# Editing a nanobody against a Selenomonas HEPN domain-containing protein

The target, a HEPN domain-containing protein from Selenomonas: MKQGSRFMNDKRKKLPEMETLRDIAERNLQAAENILRNYPNDDGMLNIVGYHLQQCIELALKHVLETHAVKYPRTHDIDDLLDLLPEACADDFTSVAQYARIISQLESRTRYIKGYRVKLETIKDVLVVAQLTMRRL

The starting nanobody, numbered sequentially like the target: EVQLQESGGGLVQAGGSLRLSCAASGSISSSDSMGWYRQAPGKQREVVAVILSSGNTLYVDSVKGRFTISRDNAKNTVYLQMNSLKPEDTAVYYCNVIWRLLLGNGEWGKGTLVTVSS

A model of the two together, with the target as the first chain:
Amino acid sequence: MKQGSRFMNDKRKKLPEMETLRDIAERNLQAAENILRNYPNDDGMLNIVGYHLQQCIELALKHVLETHAVKYPRTHDIDDLLDLLPEACADDFTSVAQYARIISQLESRTRYIKGYRVKLETIKDVLVVAQLTMRRL
Amino acid sequence: EVQLQESGGGLVQAGGSLRLSCAASGSISSSDSMGWYRQAPGKQREVVAVILSSGNTLYVDSVKGRFTISRDNAKNTVYLQMNSLKPEDTAVYYCNVIWRLLLGNGEWGKGTLVTVSS
């Protein structure tokens, strides 16, 4: 009946666990993948995909640096983050190193350079790099 | 439409080698990224090696230095050379076009079984 509790609100939402940089990186990868799946032929969406892929890789590297107690500056430059990696894990990120300049440009150019459109071939390659990066974490 | 057929699997002792082949029928551009995947019993299918549109190759850590992915565009075939095989490499191996998998248009072949005995 009105066995309702006198409590004001028994249907509280569960508070999420605090997200790590790894979790936020994963959300960026998921966003990139979902956009590609839903808009595979929309060149305007490729810039947005590229931005999310850069964020994924940036945050994954920052997560690795934090795991090793390495401080890092506020930067979007992938090479700057790679330079801070302990020598013991540098070989784990050779694919990121191969694409570092391209990945960094996905953040800087897609947001600020009018008329810039990232090529689909670039997105295809960086998507694979992001997916493999996340599997190593 | 692309159809993919894996071959070259078999039973091999630890430390041995196998070369897998992935023959493609239909239109595959030389710029398509191709991947080898594997599924061990009771586990999810996982990526093993990728050859990107640029020709660059990427590997998961567990196979780095032991496996080599390559392609022969004239034969429309992708290869996986597996050296220094370990029992944990035992799985059914599959190839696929990465973009088709992402878009939900990819179908998996039957795969080729690799069994590595101690």

Every structure here, and every verdict on whether an edit helps binding, is computed rather than measured.

## Lysine in place of Leu52

What does lysine in place of the binder's Leu52 do to binding strength? Predicted binding falls sharply. This CDR2 leucine rests against the target's Tyr99, Asp125 and Val128, and the variant cannot be placed reliably. A charge probably suits this partly greasy patch poorly. The starting design remains the current lead.

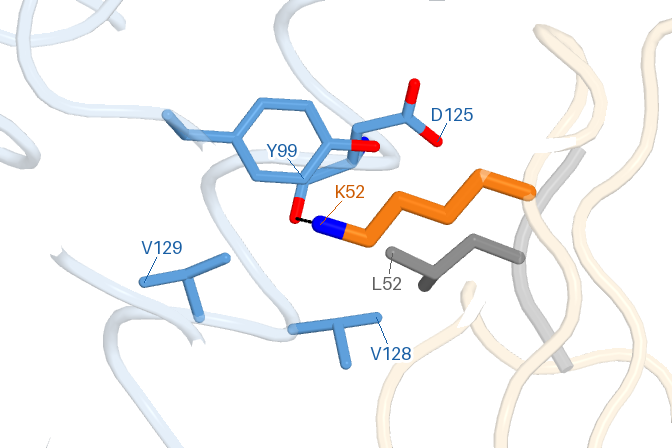
Lysine (orange) replaces Leu52 (gray) near the target's Tyr99, Asp125, Val128 and Val129 (blue). Here and below, any dashes link polar atoms that lie close in one sampled model; the description keeps to bonds found in a majority of the models.

## Tyrosine in place of Asp32

How would tyrosine in place of Asp32, in CDR1, change the interaction? It is predicted to weaken it greatly. The aspartate only grazes the target's Lys124, yet the variant finds no dependable pose. Losing a negative charge near that lysine may matter, so Asp32 stays.

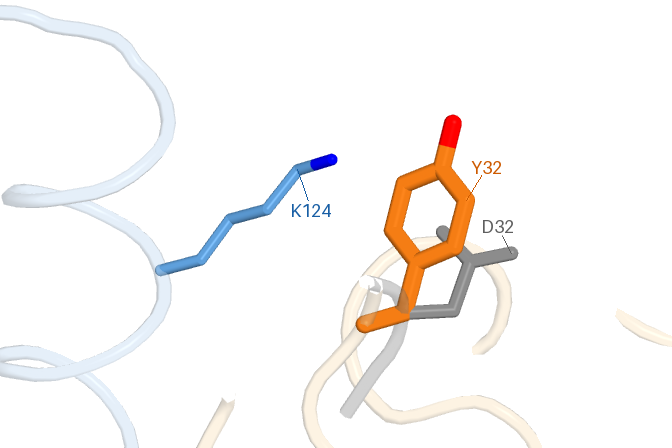
Tyrosine replaces Asp32 near the target's Lys124.

## Phenylalanine in place of Asp32, leucine in place of Ser53

Does a variant with phenylalanine at 32 and leucine at 53 bind less well than the current lead? Yes, far less well in the prediction. Ser53, in CDR2, hydrogen-bonds to the target's Glu121 and Asp125, which a leucine side chain cannot do. The new pose is uncertain and either edit could be responsible. Both are dropped.

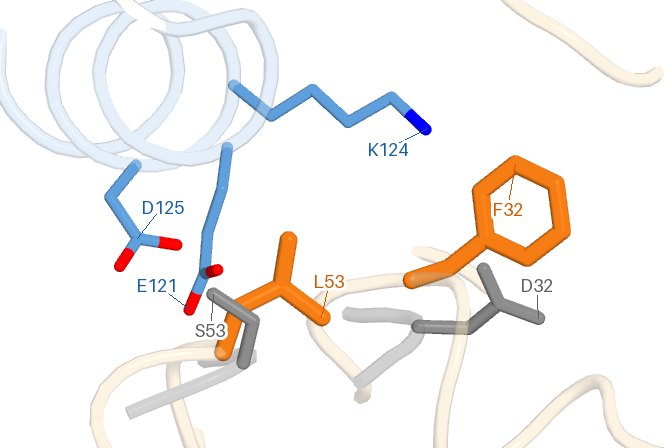
Phenylalanine at 32 and leucine at 53, with the target's Glu121, Lys124 and Asp125.

## Glutamine in place of Leu103

True or false: glutamine in place of Leu103 would favor binding? False; it is predicted to disfavor it. This CDR3 leucine lightly brushes the target's Leu36, Arg37 and Pro40, and the variant has no trustworthy placement. Such faint contacts explain little, but the leucine stays.

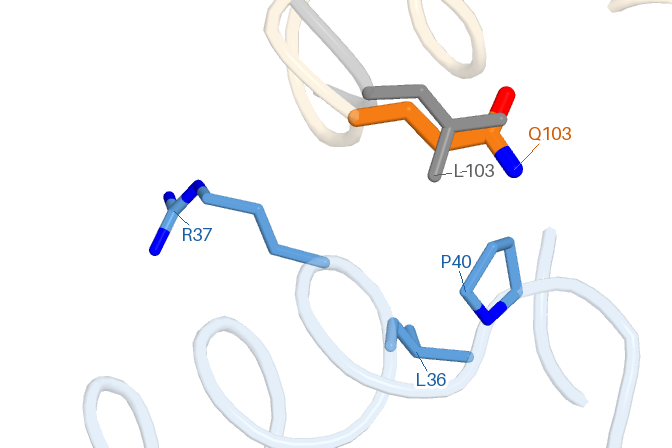
Glutamine replaces Leu103 beside the target's Leu36, Arg37 and Pro40.

## Proline in place of Ser33, valine in place of Leu102

Is binding gained or reduced with proline at 33 and valine at 102? Gained, by a large predicted margin. In CDR1, Ser33 hardly reaches the target's Asp125, whereas proline nestles against its Lys124 and Val128. In CDR3, valine keeps the backbone hydrogen bond to the target's Arg37 while trading Glu33 and Leu36 for Leu127.

The binder's Ser54 also gains a backbone hydrogen bond to the target's Asp125, and Leu103 settles against the target's Leu36. The fit seems snugger, though neither edit can take the credit alone. The pair becomes the current lead.

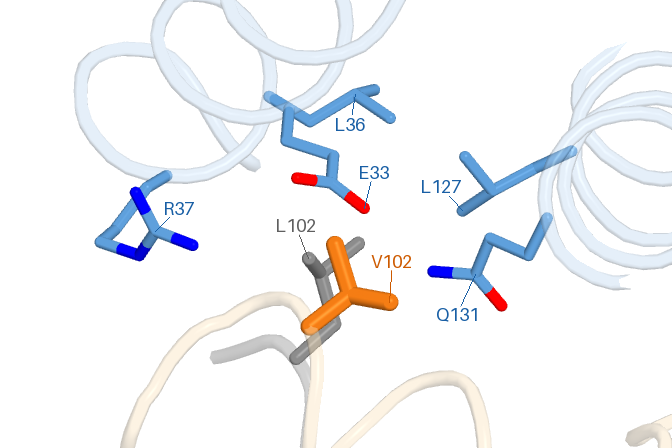
Valine replaces Leu102 among the target's Glu33, Leu36, Arg37, Leu127 and Gln131.

## Alanine in place of Ser53, glycine in place of Trp99

What impact do alanine at 53 and glycine at 99 have? Predicted binding drops steeply. The CDR3 tryptophan spans the target's Leu36, Leu120, Ile123, Lys124 and Leu127, while glycine merely skims Gln131. Alanine touches the target's Lys124 and keeps the backbone hydrogen bond to Asp125, but lacks serine's side-chain bond. Losing the large ring is plausibly the greater cost, though this step cannot separate the two. Neither edit is kept.

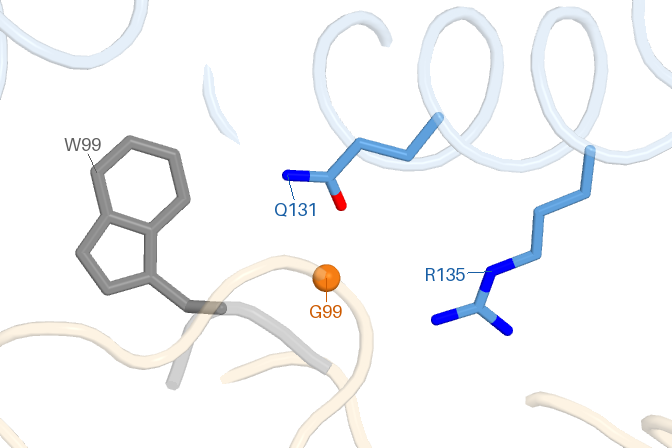
Glycine replaces Trp99, with the target's Gln131 and Arg135 drawn and the old binder laid onto the new pose.

## Valine in place of Asp32

How would valine in place of Asp32 alter the interaction? It would weaken it greatly, the model suggests. In the current lead, Asp32 forms a salt bridge with the target's Lys124, which valine scarcely reaches. The binder also loses Ser54's backbone bond to the target's Asp125 and Trp99's contact with Leu127. The charge pair may help seat the loops, and Asp32 stays.

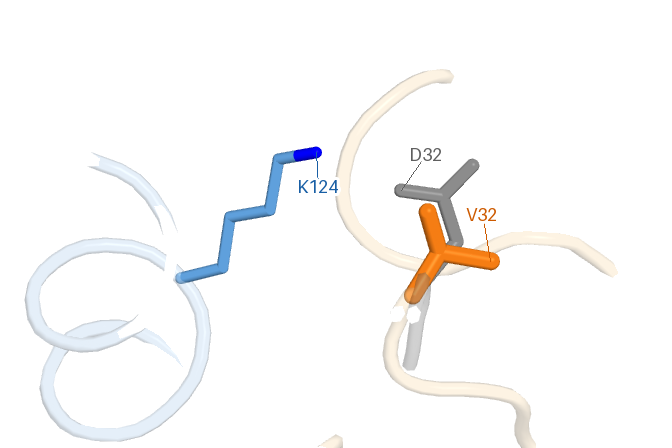
Valine replaces Asp32 beside the target's Lys124.

## Valine in place of Leu52

Does the variant with valine in place of Leu52 bind less well? Yes, it is predicted to. The shorter side chain keeps the target's Val128 but lets go of Tyr99 and Asp125, and contacts from the binder's Ser54 and Leu103 slip too. Reach seems to matter alongside greasiness, so leucine remains.

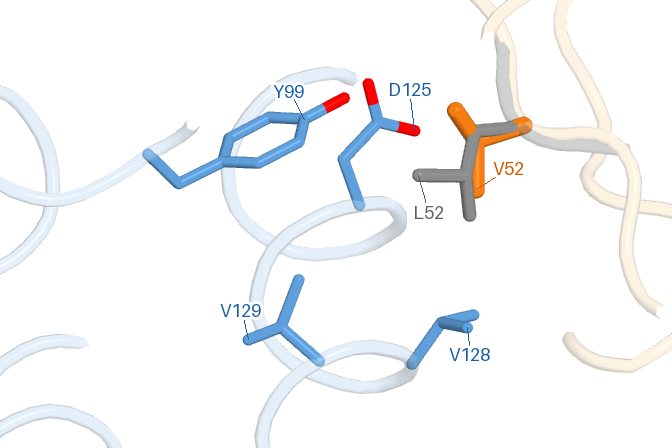
Valine replaces Leu52 near the target's Tyr99, Asp125, Val128 and Val129.

## Alanine in place of Leu58

True or false: alanine in place of Leu58 would favor binding? True, according to the prediction. This CDR2 leucine lies against the target's Ser95 and Leu132, while alanine only brushes Leu132. The binder's Leu103 also loses touch with the target's Pro40. These contacts do not explain the gain, but Ala58 joins the current lead.

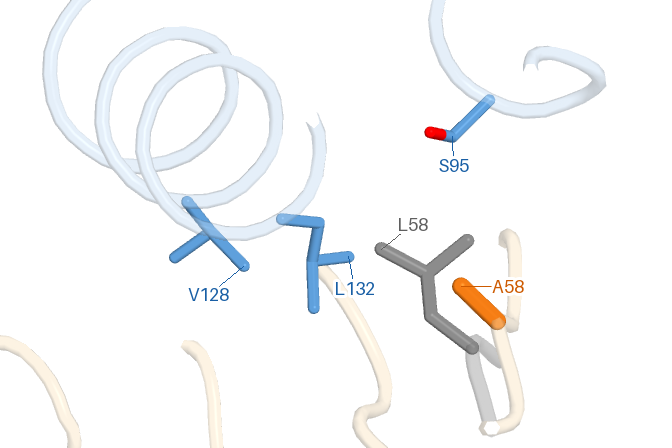
Alanine replaces Leu58 near the target's Ser95, Val128 and Leu132.

## Glutamine in place of Leu52, isoleucine in place of Leu103

Is binding gained or reduced with glutamine at 52 and isoleucine at 103? Reduced, as modelled. Glutamine keeps leucine's target neighbors and adds a hydrogen bond to the backbone of Asp125. Isoleucine keeps the target's Leu36 and adds Pro40. Added contacts cannot account for the decline, though burying a polar amide might carry a cost. Both edits are set aside.

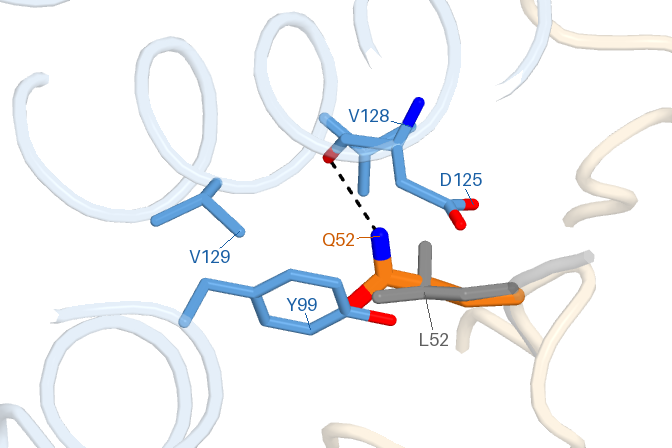
Glutamine replaces Leu52 near the target's Tyr99, Asp125, Val128 and Val129.

## Valine in place of Pro33, aspartate in place of Leu52

What do valine at 33 and aspartate at 52 do to binding strength? The expected loss is large. Pro33 and Leu52 both lean on the target's Val128, and the variant cannot be positioned with confidence. An acid near the target's Asp125 could be repelled, and losing proline may loosen CDR1. The current lead is unchanged.

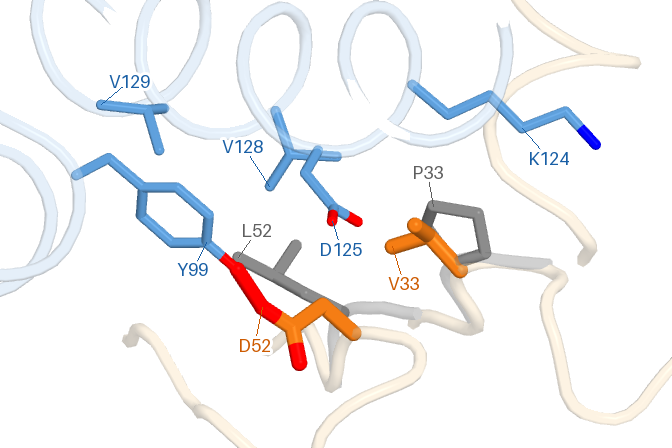
Valine at 33 and aspartate at 52, with the target's Tyr99, Lys124, Asp125, Val128 and Val129.

## Threonine in place of Asp32, glutamate in place of Gly104

How would threonine at 32 and glutamate at 104 change the interaction? They are predicted to weaken it severely. Threonine cannot form Asp32's salt bridge to the target's Lys124, and Gly104, in CDR3, only skirts the target's Arg37. No reliable pose emerges. The result fits the earlier Asp32 edits and leaves glutamate's part unknown. Neither is carried forward.

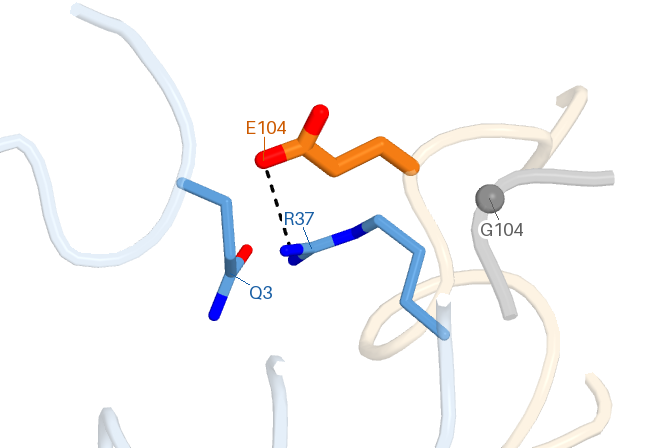
Glutamate replaces Gly104, with the target's Gln3 and Arg37 drawn.

## Lysine in place of Leu103

Does the variant with lysine in place of Leu103 bind less well? Yes, predicted binding is weaker. The side chain shifts from the target's Leu36 to Pro40, while the binder's Val102 picks up Leu36. As with glutamine, a polar tip may suit this spot less well than leucine, which stays.

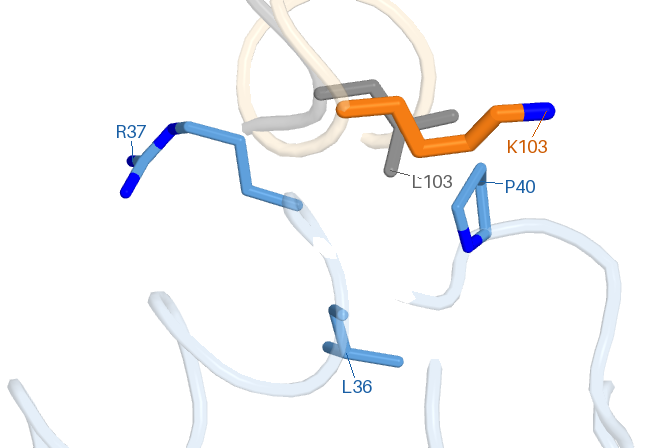
Lysine replaces Leu103 near the target's Leu36, Arg37 and Pro40.

## Phenylalanine in place of Asn56

True or false: phenylalanine in place of Asn56 would favor binding? True; predicted binding improves. In the current lead, this CDR2 asparagine rests on the target's Gln98. The ring extends over Thr94 and Ser95 as well, and the binder's Ala58 closes against the target's Leu132. Covering more of the helical surface probably helps, and Phe56 is carried forward.

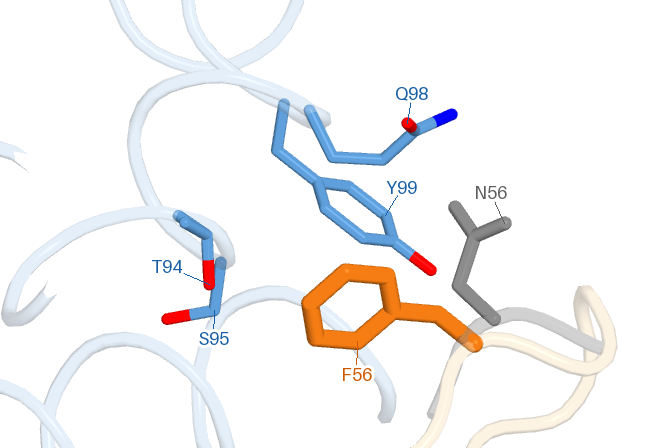
Phenylalanine replaces Asn56 beside the target's Thr94, Ser95, Gln98 and Tyr99.

## Aspartate in place of Asn105

Is binding gained or reduced with aspartate in place of Asn105? Neither; the prediction is about the same. At this CDR3 position, neither residue makes lasting contact with the target, which probably explains the tolerance. The binder's Val102 picks up the target's Glu33 to no clear benefit, and Asn105 stays.

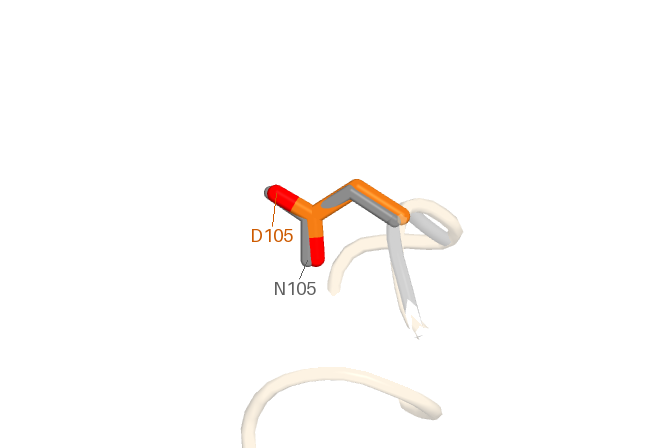
Aspartate replaces Asn105, with no target residue close enough to draw.

## Arginine in place of Pro33, tyrosine in place of Phe56

What impact do arginine at 33 and tyrosine at 56 have? Computed binding falls a long way. Arginine forms salt bridges with the target's Glu121 and Asp125, but leaves Val128 and sits close to the like-charged Lys124. Tyrosine adds hydrogen bonds to the target's Thr94 and Ser95, and the binder's Glu46 pairs with the target's Arg135.

Meanwhile, the binder loses Asp32's salt bridge, Ser53's backbone bond and Ala58's contact with the target's Leu132. The new polar links apparently fail to repay the disruption. Both edits are dropped, with neither singled out.

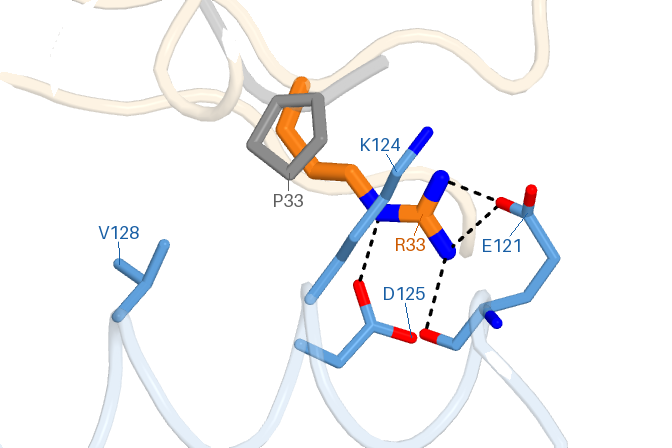
Arginine replaces Pro33 among the target's Glu121, Lys124, Asp125 and Val128.

## Leucine in place of Pro33

How would leucine in place of Pro33 change the interaction? It is expected to weaken it greatly. Leucine keeps the target's Lys124 but exchanges Val128 for Asp125. The binder's Val50 and Ala58 lose the target's Leu132, and Trp99 loses Ile123. Proline's compact, rigid ring may be what lets the binder sit close, so it stays.

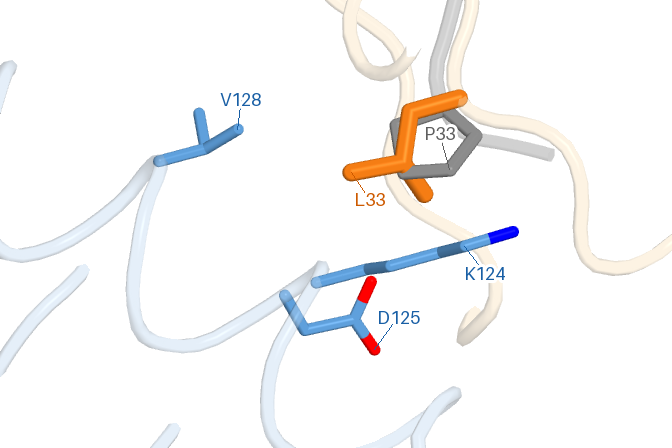
Leucine replaces Pro33 near the target's Lys124, Asp125 and Val128, with the old binder laid onto the new pose.

## What this target wants from a binder

The best design carries Pro33, Phe56, Ala58 and Val102. It has a confidently modelled interface and is predicted to bind far better than the start.

Its sequence: EVQLQESGGGLVQAGGSLRLSCAASGSISSSDPMGWYRQAPGKQREVVAVILSSGFTAYVDSVKGRFTISRDNAKNTVYLQMNSLKPEDTAVYYCNVIWRLVLGNGEWGKGTLVTVSS

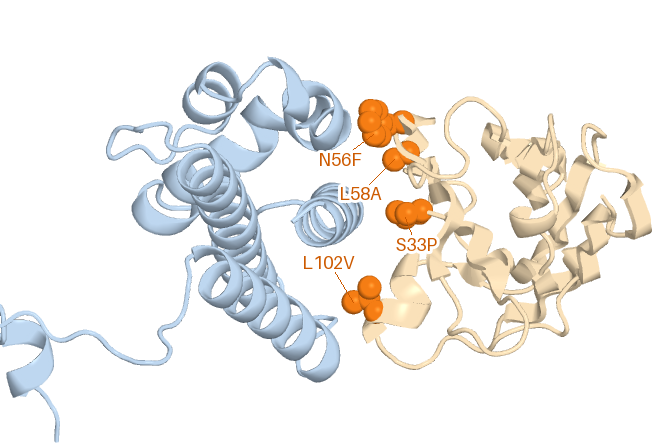
The final complex, with the target pale blue, the binder pale orange and the changed side chains as orange spheres.

The predictions favor nonpolar cover for the target's helices. The binder's Pro33, Val50, Leu52 and Ile98 gather around the target's Val128, while the large ring of Trp99 spans the patch around Leu120 and Leu127. Val102 and Leu103 meet the target's Leu127 and Leu36, respectively. In CDR2, an aromatic ring at 56 and a small side chain at 58 are preferred.

The favored designs also keep their polar links. Asp32 pairs with the target's Lys124, Ser53 bonds to its Asp125 and Ser54 to its Tyr99. The framework's Asp61 pairs with the target's Arg136, though it was never varied.

The predictions argue against removing the acid at 32, putting bulk at 33, shortening or charging Leu52, or making 103 polar. Stripping Trp99 also looks risky, although it was tried only alongside another edit. Extra hydrogen bonds and salt bridges do not by themselves ensure better predicted binding.